Scientist: The target is an HTH marR-type domain-containing protein from Secundilactobacillus: MTEINFTDSLYFASVRFTKILTKRCTQQFKRAALSPACAFILMSLNGDDTTTPTQLADILSVDQSTITRSLNQLEQRTLIKRENAGRHVVVSLTIDGRQLQPTLARLWTDLNRSYQTMFTVNDESQLCALLKSSLTRALKE

The starting minibinder is: SSDEERKALKKLLKTVLKMLKKALKTDDKEEAKAALEAAQAVKQAYYQYIDDNPDFYDDDEEELVDLFAEVLDLAAALRKKENQ

A model of the two together, with the target as the first chain:
Amino acid sequence: MTEINFTDSLYFASVRFTKILTKRCTQQFKRAALSPACAFILMSLNGDDTTTPTQLADILSVDQSTITRSLNQLEQRTLIKRENAGRHVVVSLTIDGRQLQPTLARLWTDLNRSYQTMFTVNDESQLCALLKSSLTRALKE
Amino acid sequence: SSDEERKALKKLLKTVLKMLKKALKTDDKEEAKAALEAAQAVKQAYYQYIDDNPDFYDDDEEELVDLFAEVLDLAAALRKKENQ
Repeated sequence: MTEINFTDSLYFASVRFTKILTKRCTQQFKRAALSPACAFILMSLNGDDTTTPTQLADILSVDQSTITRSLNQLEQRTLIKRENAGRHVVVSLTIDGRQLQPTLARLWTDLNRSYQTMFTVNDESQLCALLKSSLTRALKE
Repeated sequence: SSDEERKALKKLLKTVLKMLKKALKTDDKEEAKAALEAAQAVKQAYYQYIDDNPDFYDDDEEELVDLFAEVLDLAAALRKKENQ
């Protein structure tokens, strides 16, 4: 009887690796009392520019329901505002949201430094390059 | 030094939480204004603490983060109450 080796498979290796990355990301932005999705939304908004929820979902590669819940939480804390602009809802930063962006940028930088410490700089770069090229190949058609 | 900053910030957050909780239970507009101003001040101190401690990333921050999150939530609730 041949035992199945789950840990050497691409699928389970990826799941385990993603869980480690996600745990660190969640812990890091928890320092600002935000989920990763909320933090990424705030970081993706530029000053006076407006963005739609659909554009945010595309930028962040998350589903629409995650964006909606995150926007509700951010609006409740007065970090963003949503306004009607014709047929679309637009999202923009408040003053409080803009004031938080430098802290989020620091948290992001520190997170990436922690990954480099955990995996070494060379291994992180090679993994990222392989993931990018593999994703490009996988998304053809 | 970072331990002393964290201890002082926890104490300040607990004080602001008491102010917010009291203001939410009363209709005293001066208490609400004072609580919201204190919340804004402690929010800036908290962000400064994060900026001053860039490598601090462990479970020892959990109580501090929970206090901060509660301050944000209660301050938002108080602002909504005052706008009615």

Every structure here is computed, and every verdict on binding is a prediction drawn from the modeled interface rather than a measurement.

What does Q40→H/D55→W do, in the binder's second helix and the loop after it?

Colleague: Predicted binding is about the same, so the parent sequence stays. Binder Q40 only grazes target D96 and Q99, and H40 has no steady partner. W55 gains a backbone hydrogen bond to target R31 that D55 lacks, but the pair brings no net benefit.

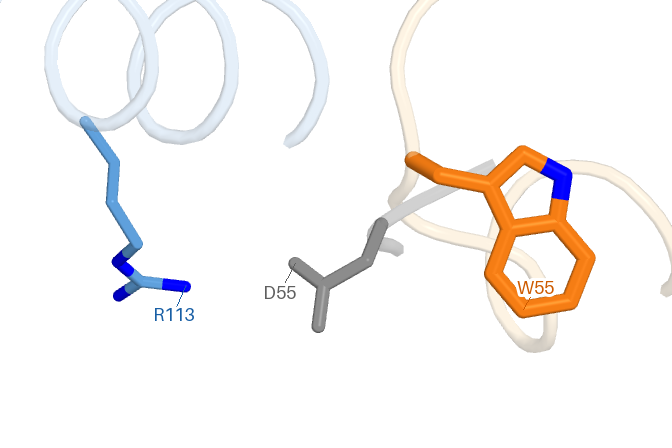
The binder's D55→W edit is shown with target R113, with the old side chain gray, the new one orange and the target residue blue. In every panel, a dashed line is a polar contact in that particular model; the text follows the consensus of the predictions, so the two can differ.

Scientist: How about Q40→E/P54→N, in the same helix and loop?

Colleague: It scores level with the parent sequence and isn't kept. E40 puts a negative charge near the target's acidic D96, while N54, like the proline, brushes target R106 and D110. Elsewhere, binder D66 gains a salt bridge with target K30, which may offset the repulsion.

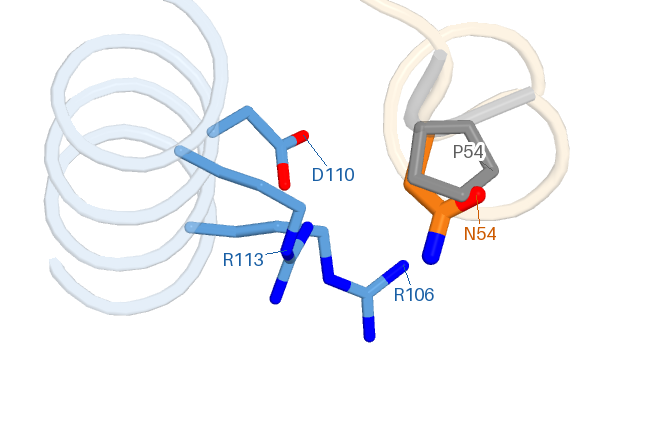
P54→N is shown with target R106, D110 and R113.

Scientist: What happens with K43→E, in helix 2?

Colleague: Predicted binding is weaker. Binder K43 forms a salt bridge with target D96, and with glutamate there the binder has no reliable placement. The likely reason is that an attraction becomes a repulsion between two acids.

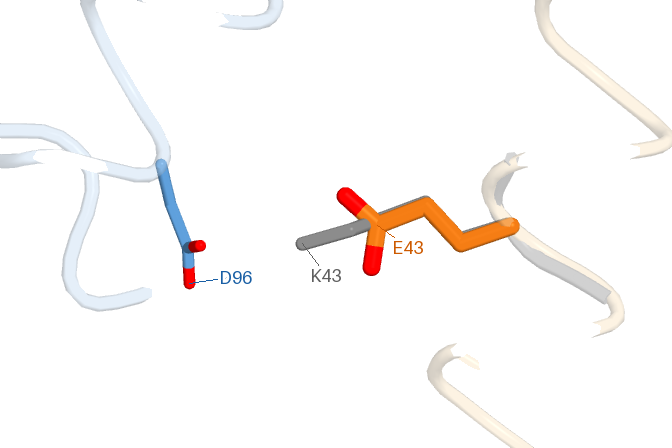
K43→E is overlaid on the parent sequence's pose, with target D96.

Scientist: And N53→W/D66→S, in the loop and helix 3?

Colleague: That candidate scores below the parent sequence. Binder N53 makes a backbone hydrogen bond to target R31, and D66 lightly touches target K30. The edited complex is too uncertain to show whether the bulky ring or the lost charge is responsible.

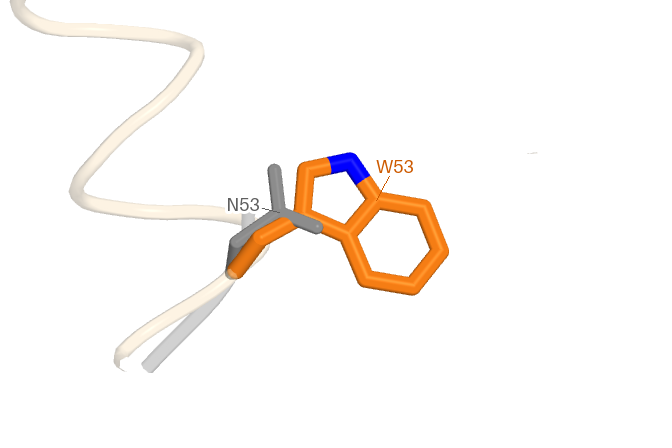
N53→W is overlaid on the parent sequence's pose, with no target residue close enough to draw.

Scientist: What does Y46→F do in helix 2?

Colleague: It is inferior by the score. Binder Y46 hydrogen-bonds to the backbone of target R31. Phenylalanine keeps the ring but lacks the hydroxyl, and no dependable pose emerges, which suggests that this bond helps seat the helix.

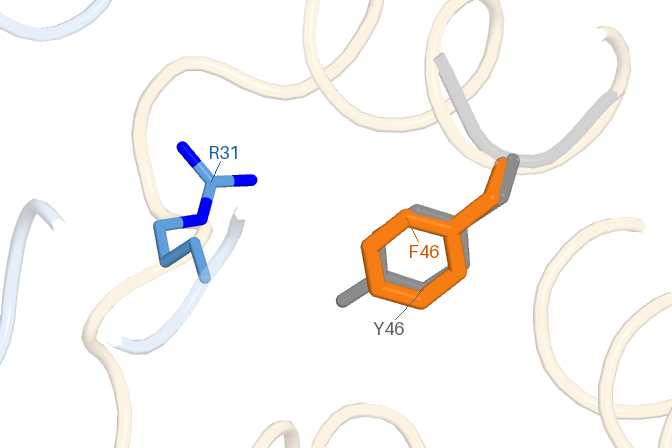
Y46→F is overlaid on the parent sequence's pose, with target R31.

Scientist: How does Q40→N fare on its own?

Colleague: Predicted binding is essentially unchanged, so it isn't carried forward. The shorter amide gives up glutamine's faint contact with target D96 and Q99. With histidine and glutamate also tolerated in their pairs, binder position 40 seems to contribute little.

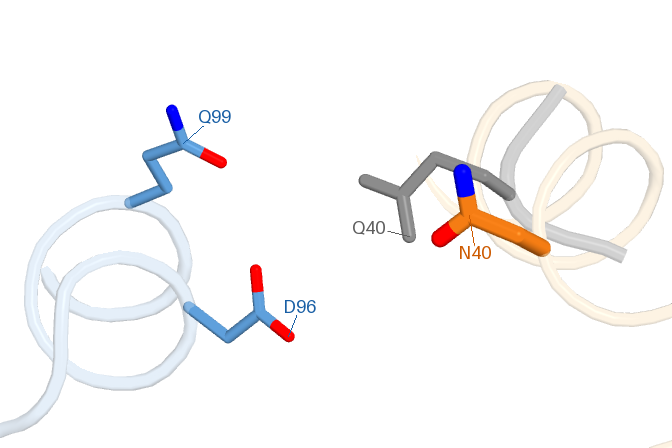
Q40→N is shown with target D96 and Q99.

Scientist: What about Y47→D/I50→V, both in helix 2?

Colleague: This one scores below the parent sequence. Binder Y47 rests against target L100, and I50 against target R31 and T103. The edits shrink both side chains and put a charge where a ring meets leucine. That plausibly erodes nonpolar packing, but the new pose is unreliable and neither edit is isolated.

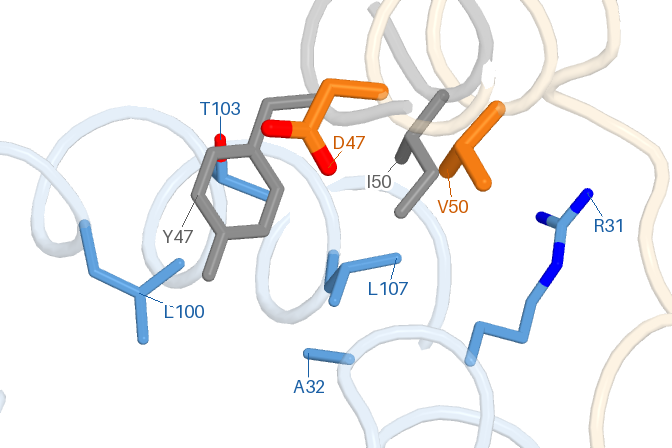
Y47→D/I50→V is shown with target R31, A32, L100, T103 and L107.

Scientist: And E5→D/Y57→N, in helix 1 and the loop?

Colleague: It roughly ties with the parent sequence, which stays. Binder position 5 has no steady target contact either way, and N57 loses tyrosine's packing against target Q27 and Q28. New contacts may compensate: binder Q40 and R79 hydrogen-bond to target D96 and T78, respectively, and binder D51 leans on target T103.

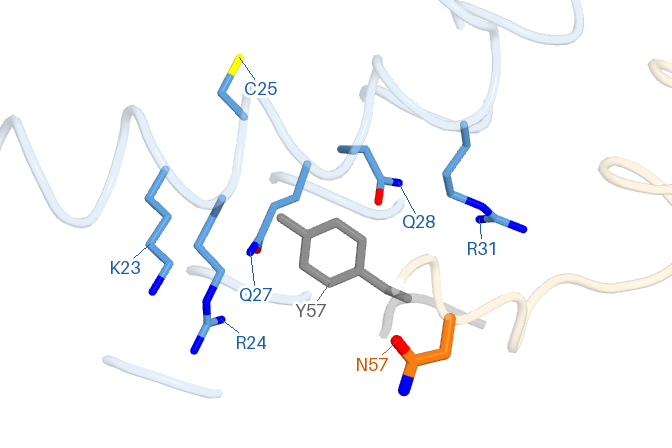
Y57→N is shown with target K23, R24, C25, Q27, Q28 and R31.

Scientist: What comes of K43→H/Y46→W, in helix 2?

Colleague: Predicted binding is far weaker, and the binder can't be placed with confidence. Histidine is shorter than lysine and mostly uncharged, so it probably can't sustain the salt bridge to target D96. Tryptophan adds bulk and lacks the hydroxyl that reaches the backbone of target R31. Either edit, or both, could drive the drop.

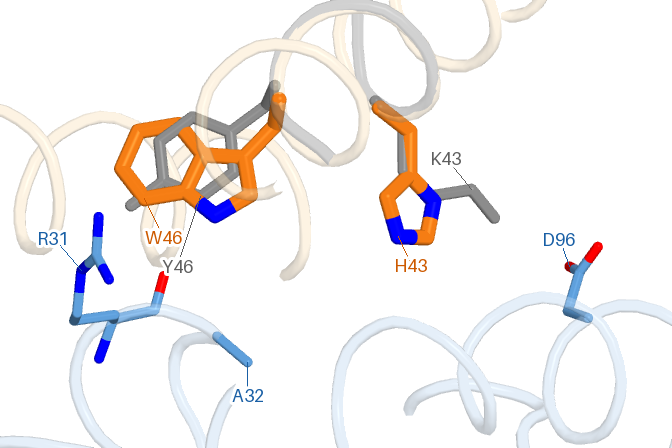
K43→H/Y46→W is overlaid on the parent sequence's pose, with target R31, A32 and D96.

Scientist: How does L72→K do in helix 3?

Colleague: It scores far below the parent sequence. Binder L72 lies against target R77, whose side chain offers a nonpolar stretch as well as a charged tip. Lysine would bring a second positive charge there, so repulsion and poorer packing are plausible, though there is no trustworthy pose to confirm them.

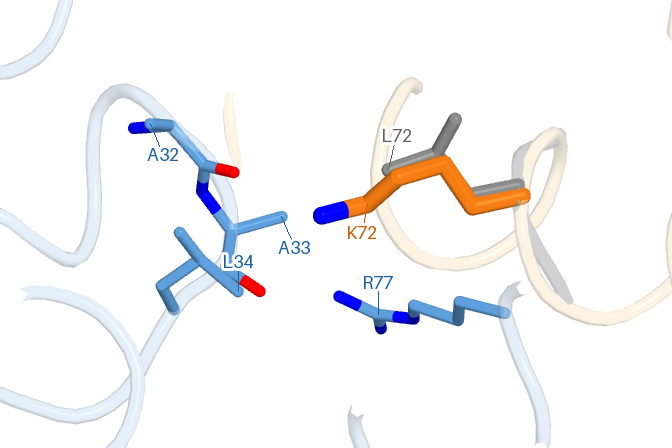
L72→K is overlaid on the parent sequence's pose, with target A32, A33, L34 and R77.

Scientist: What about I50→L/A76→G, in helices 2 and 3?

Colleague: Predicted binding is stronger, and this becomes the parent sequence. Binder I50 contacts target R31 and T103, whereas L50 settles against target R31 and A32. G76 loses alanine's methyl and only skims target Q76. Leucine's different branching may fit the patch better, but the gain belongs to the pair.

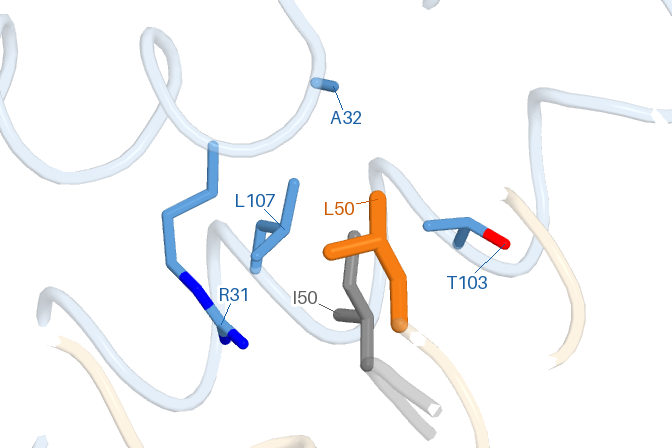
I50→L is shown with target R31, A32, T103 and L107.

Scientist: From there, what does P54→L/G76→M do, in the loop and helix 3?

Colleague: By the score, it is far inferior. L54 keeps a backbone hydrogen bond to target R31 and adds packing against target R106 and L107, while M76 restores packing with target Q76. Binder Y47 and D51 gain contacts too, though binder N53 loses its backbone bond to target R31. The contacts don't explain so large a drop; losing proline's restraint on the loop is one possibility.

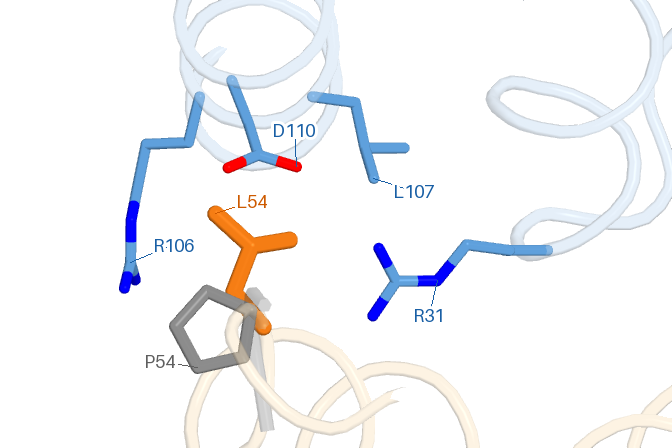
P54→L is shown with target R31, R106, L107 and D110.

Scientist: And F56→Q, in the loop?

Colleague: Predicted binding is weaker. Binder F56 makes a backbone hydrogen bond to target R31, whereas Q56 just grazes target Q27 and K30, with the binder in a different pose. Glutamine has the same backbone atoms, so the aromatic side chain may help hold the loop in position.

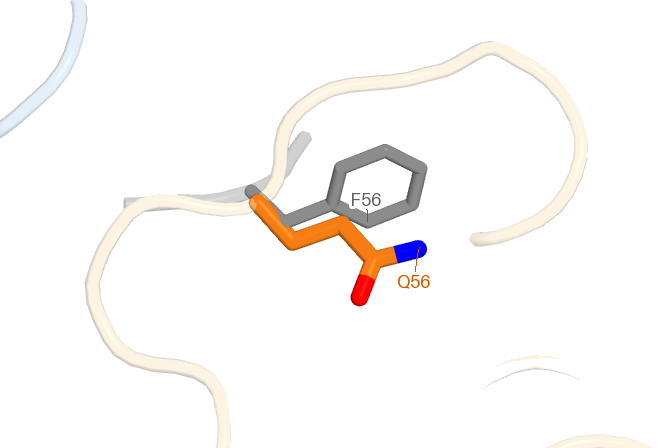
F56→Q is shown with the old binder overlaid on the new pose and no target residue close enough to draw.

Scientist: What does Y57→E do next door?

Colleague: It scores below the parent sequence. Binder Y57 now lies against target R31, but E57 finds no steady partner and the pose changes. Asparagine is tolerated here in an earlier pair, so the trouble may be extra negative charge on an already acidic loop, more than the missing ring.

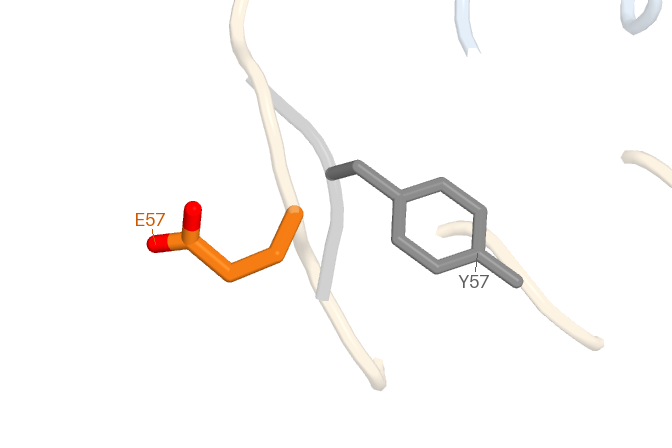
Y57→E is shown with the old binder overlaid on the new pose and no target residue near enough to draw.

Scientist: How about D51→E/Y57→K, in helix 2 and the loop?

Colleague: The score hardly moves, and the parent sequence stays. E51 loses aspartate's light touch on target T103 and R106. K57 trades packing against target R31 for a hydrogen bond to target Q28, while binder E61 picks up packing with that arginine. These exchanges appear to balance.

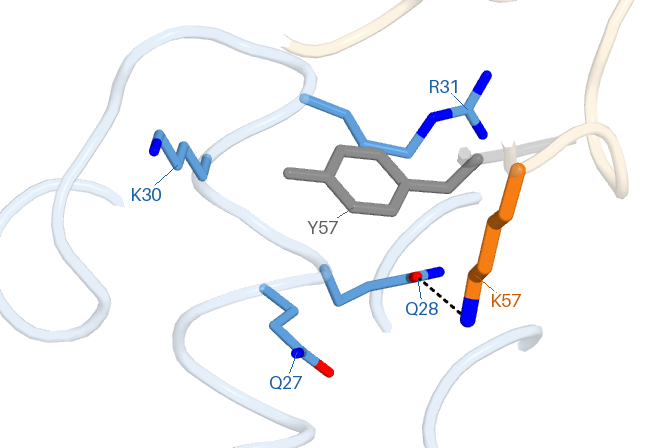
Y57→K is shown with target Q27, Q28, K30 and R31.

Scientist: What happens with D55→G, in the loop?

Colleague: Predicted binding is far stronger, making this the new parent sequence. Binder D55 sits near another negative charge, target D110. G55 instead makes backbone hydrogen bonds to target Q28, R31 and D110. Binder P54 loses its backbone bond to target R31, but binder F56 now nestles against target R24, Q28 and L111.

Relief of repulsion probably helps, yet the earlier pair with W55 also removes the charge and gains nothing. Glycine's small size and backbone freedom may be what lets the loop settle closer.

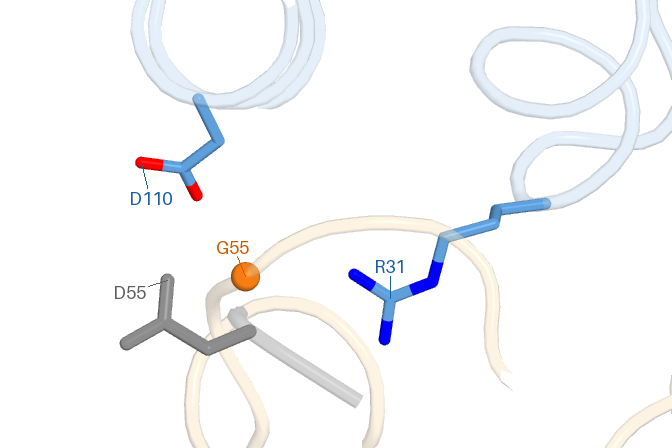
D55→G is shown with target R31 and D110.

Scientist: And V65→I/A69→S, both in helix 3?

Colleague: It is superior by the score, and both edits are kept. Binder V65 contacts target K30, and the larger I65 reaches target R31 as well. S69, like alanine, only brushes target A33 and R77, and binder D66 loses a salt bridge with target K30. Broader nonpolar packing could explain the gain, though neither edit appears alone.

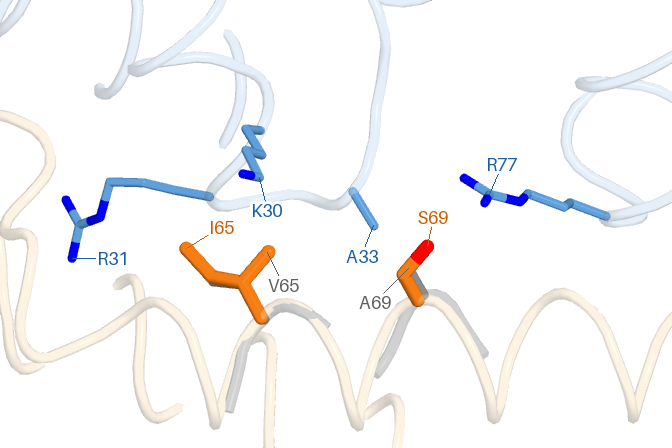
V65→I/A69→S is shown with target K30, R31, A33 and R77.

Scientist: Which candidate is best overall?

Colleague: The one carrying I50→L/D55→G/V65→I/A69→S/A76→G scores far above the starting design and has a confidently predicted interface. Its sequence is: SSDEERKALKKLLKTVLKMLKKALKTDDKEEAKAALEAAQAVKQAYYQYLDDNPGFYDDDEEELIDLFSEVLDLAGALRKKENQ

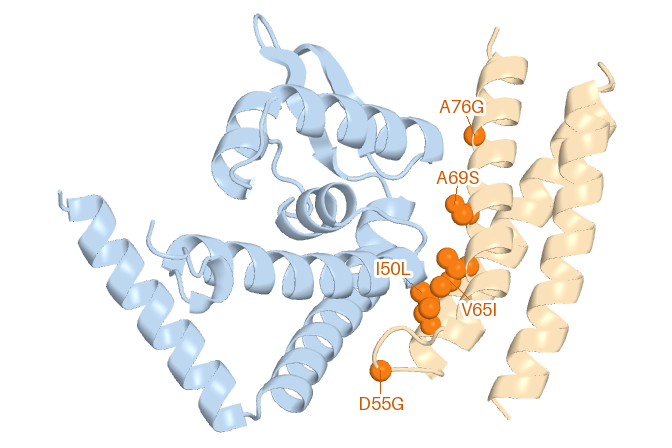
The whole final complex is shown with the target pale blue, the binder pale orange and the side chains that differ from the start as orange spheres.

Scientist: So what does this target want from a binder?

Colleague: The predictions favor a binder that surrounds target R31. Binder Y46 offers a hydroxyl to its backbone, E61 pairs with its charge, and the nonpolar L50 and I65 press against it. Nearby, binder Y47, F68 and L72 supply aromatic or aliphatic surfaces for target L100, A33 and R77, respectively. Complementary charges complete the helical contacts, with binder K43, E62 and D73 meeting target D96, K30 and R77 in that order.

In the binder's loop, the predictions favor glycine at 55 for backbone hydrogen bonding and phenylalanine at 56 for packing. Binder position 40 tolerates several polar residues, and 57 accepts asparagine or lysine in paired edits.

They disfavor acids at binder positions 43, 55 and 57, lysine at 72, and losing the hydroxyl at 46 or the ring at 56. The pairs N53→W/D66→S, Y47→D/I50→V and P54→L/G76→M also weaken predicted binding, the last despite adding contacts, so more bulk at this interface is no guarantee of a better fit.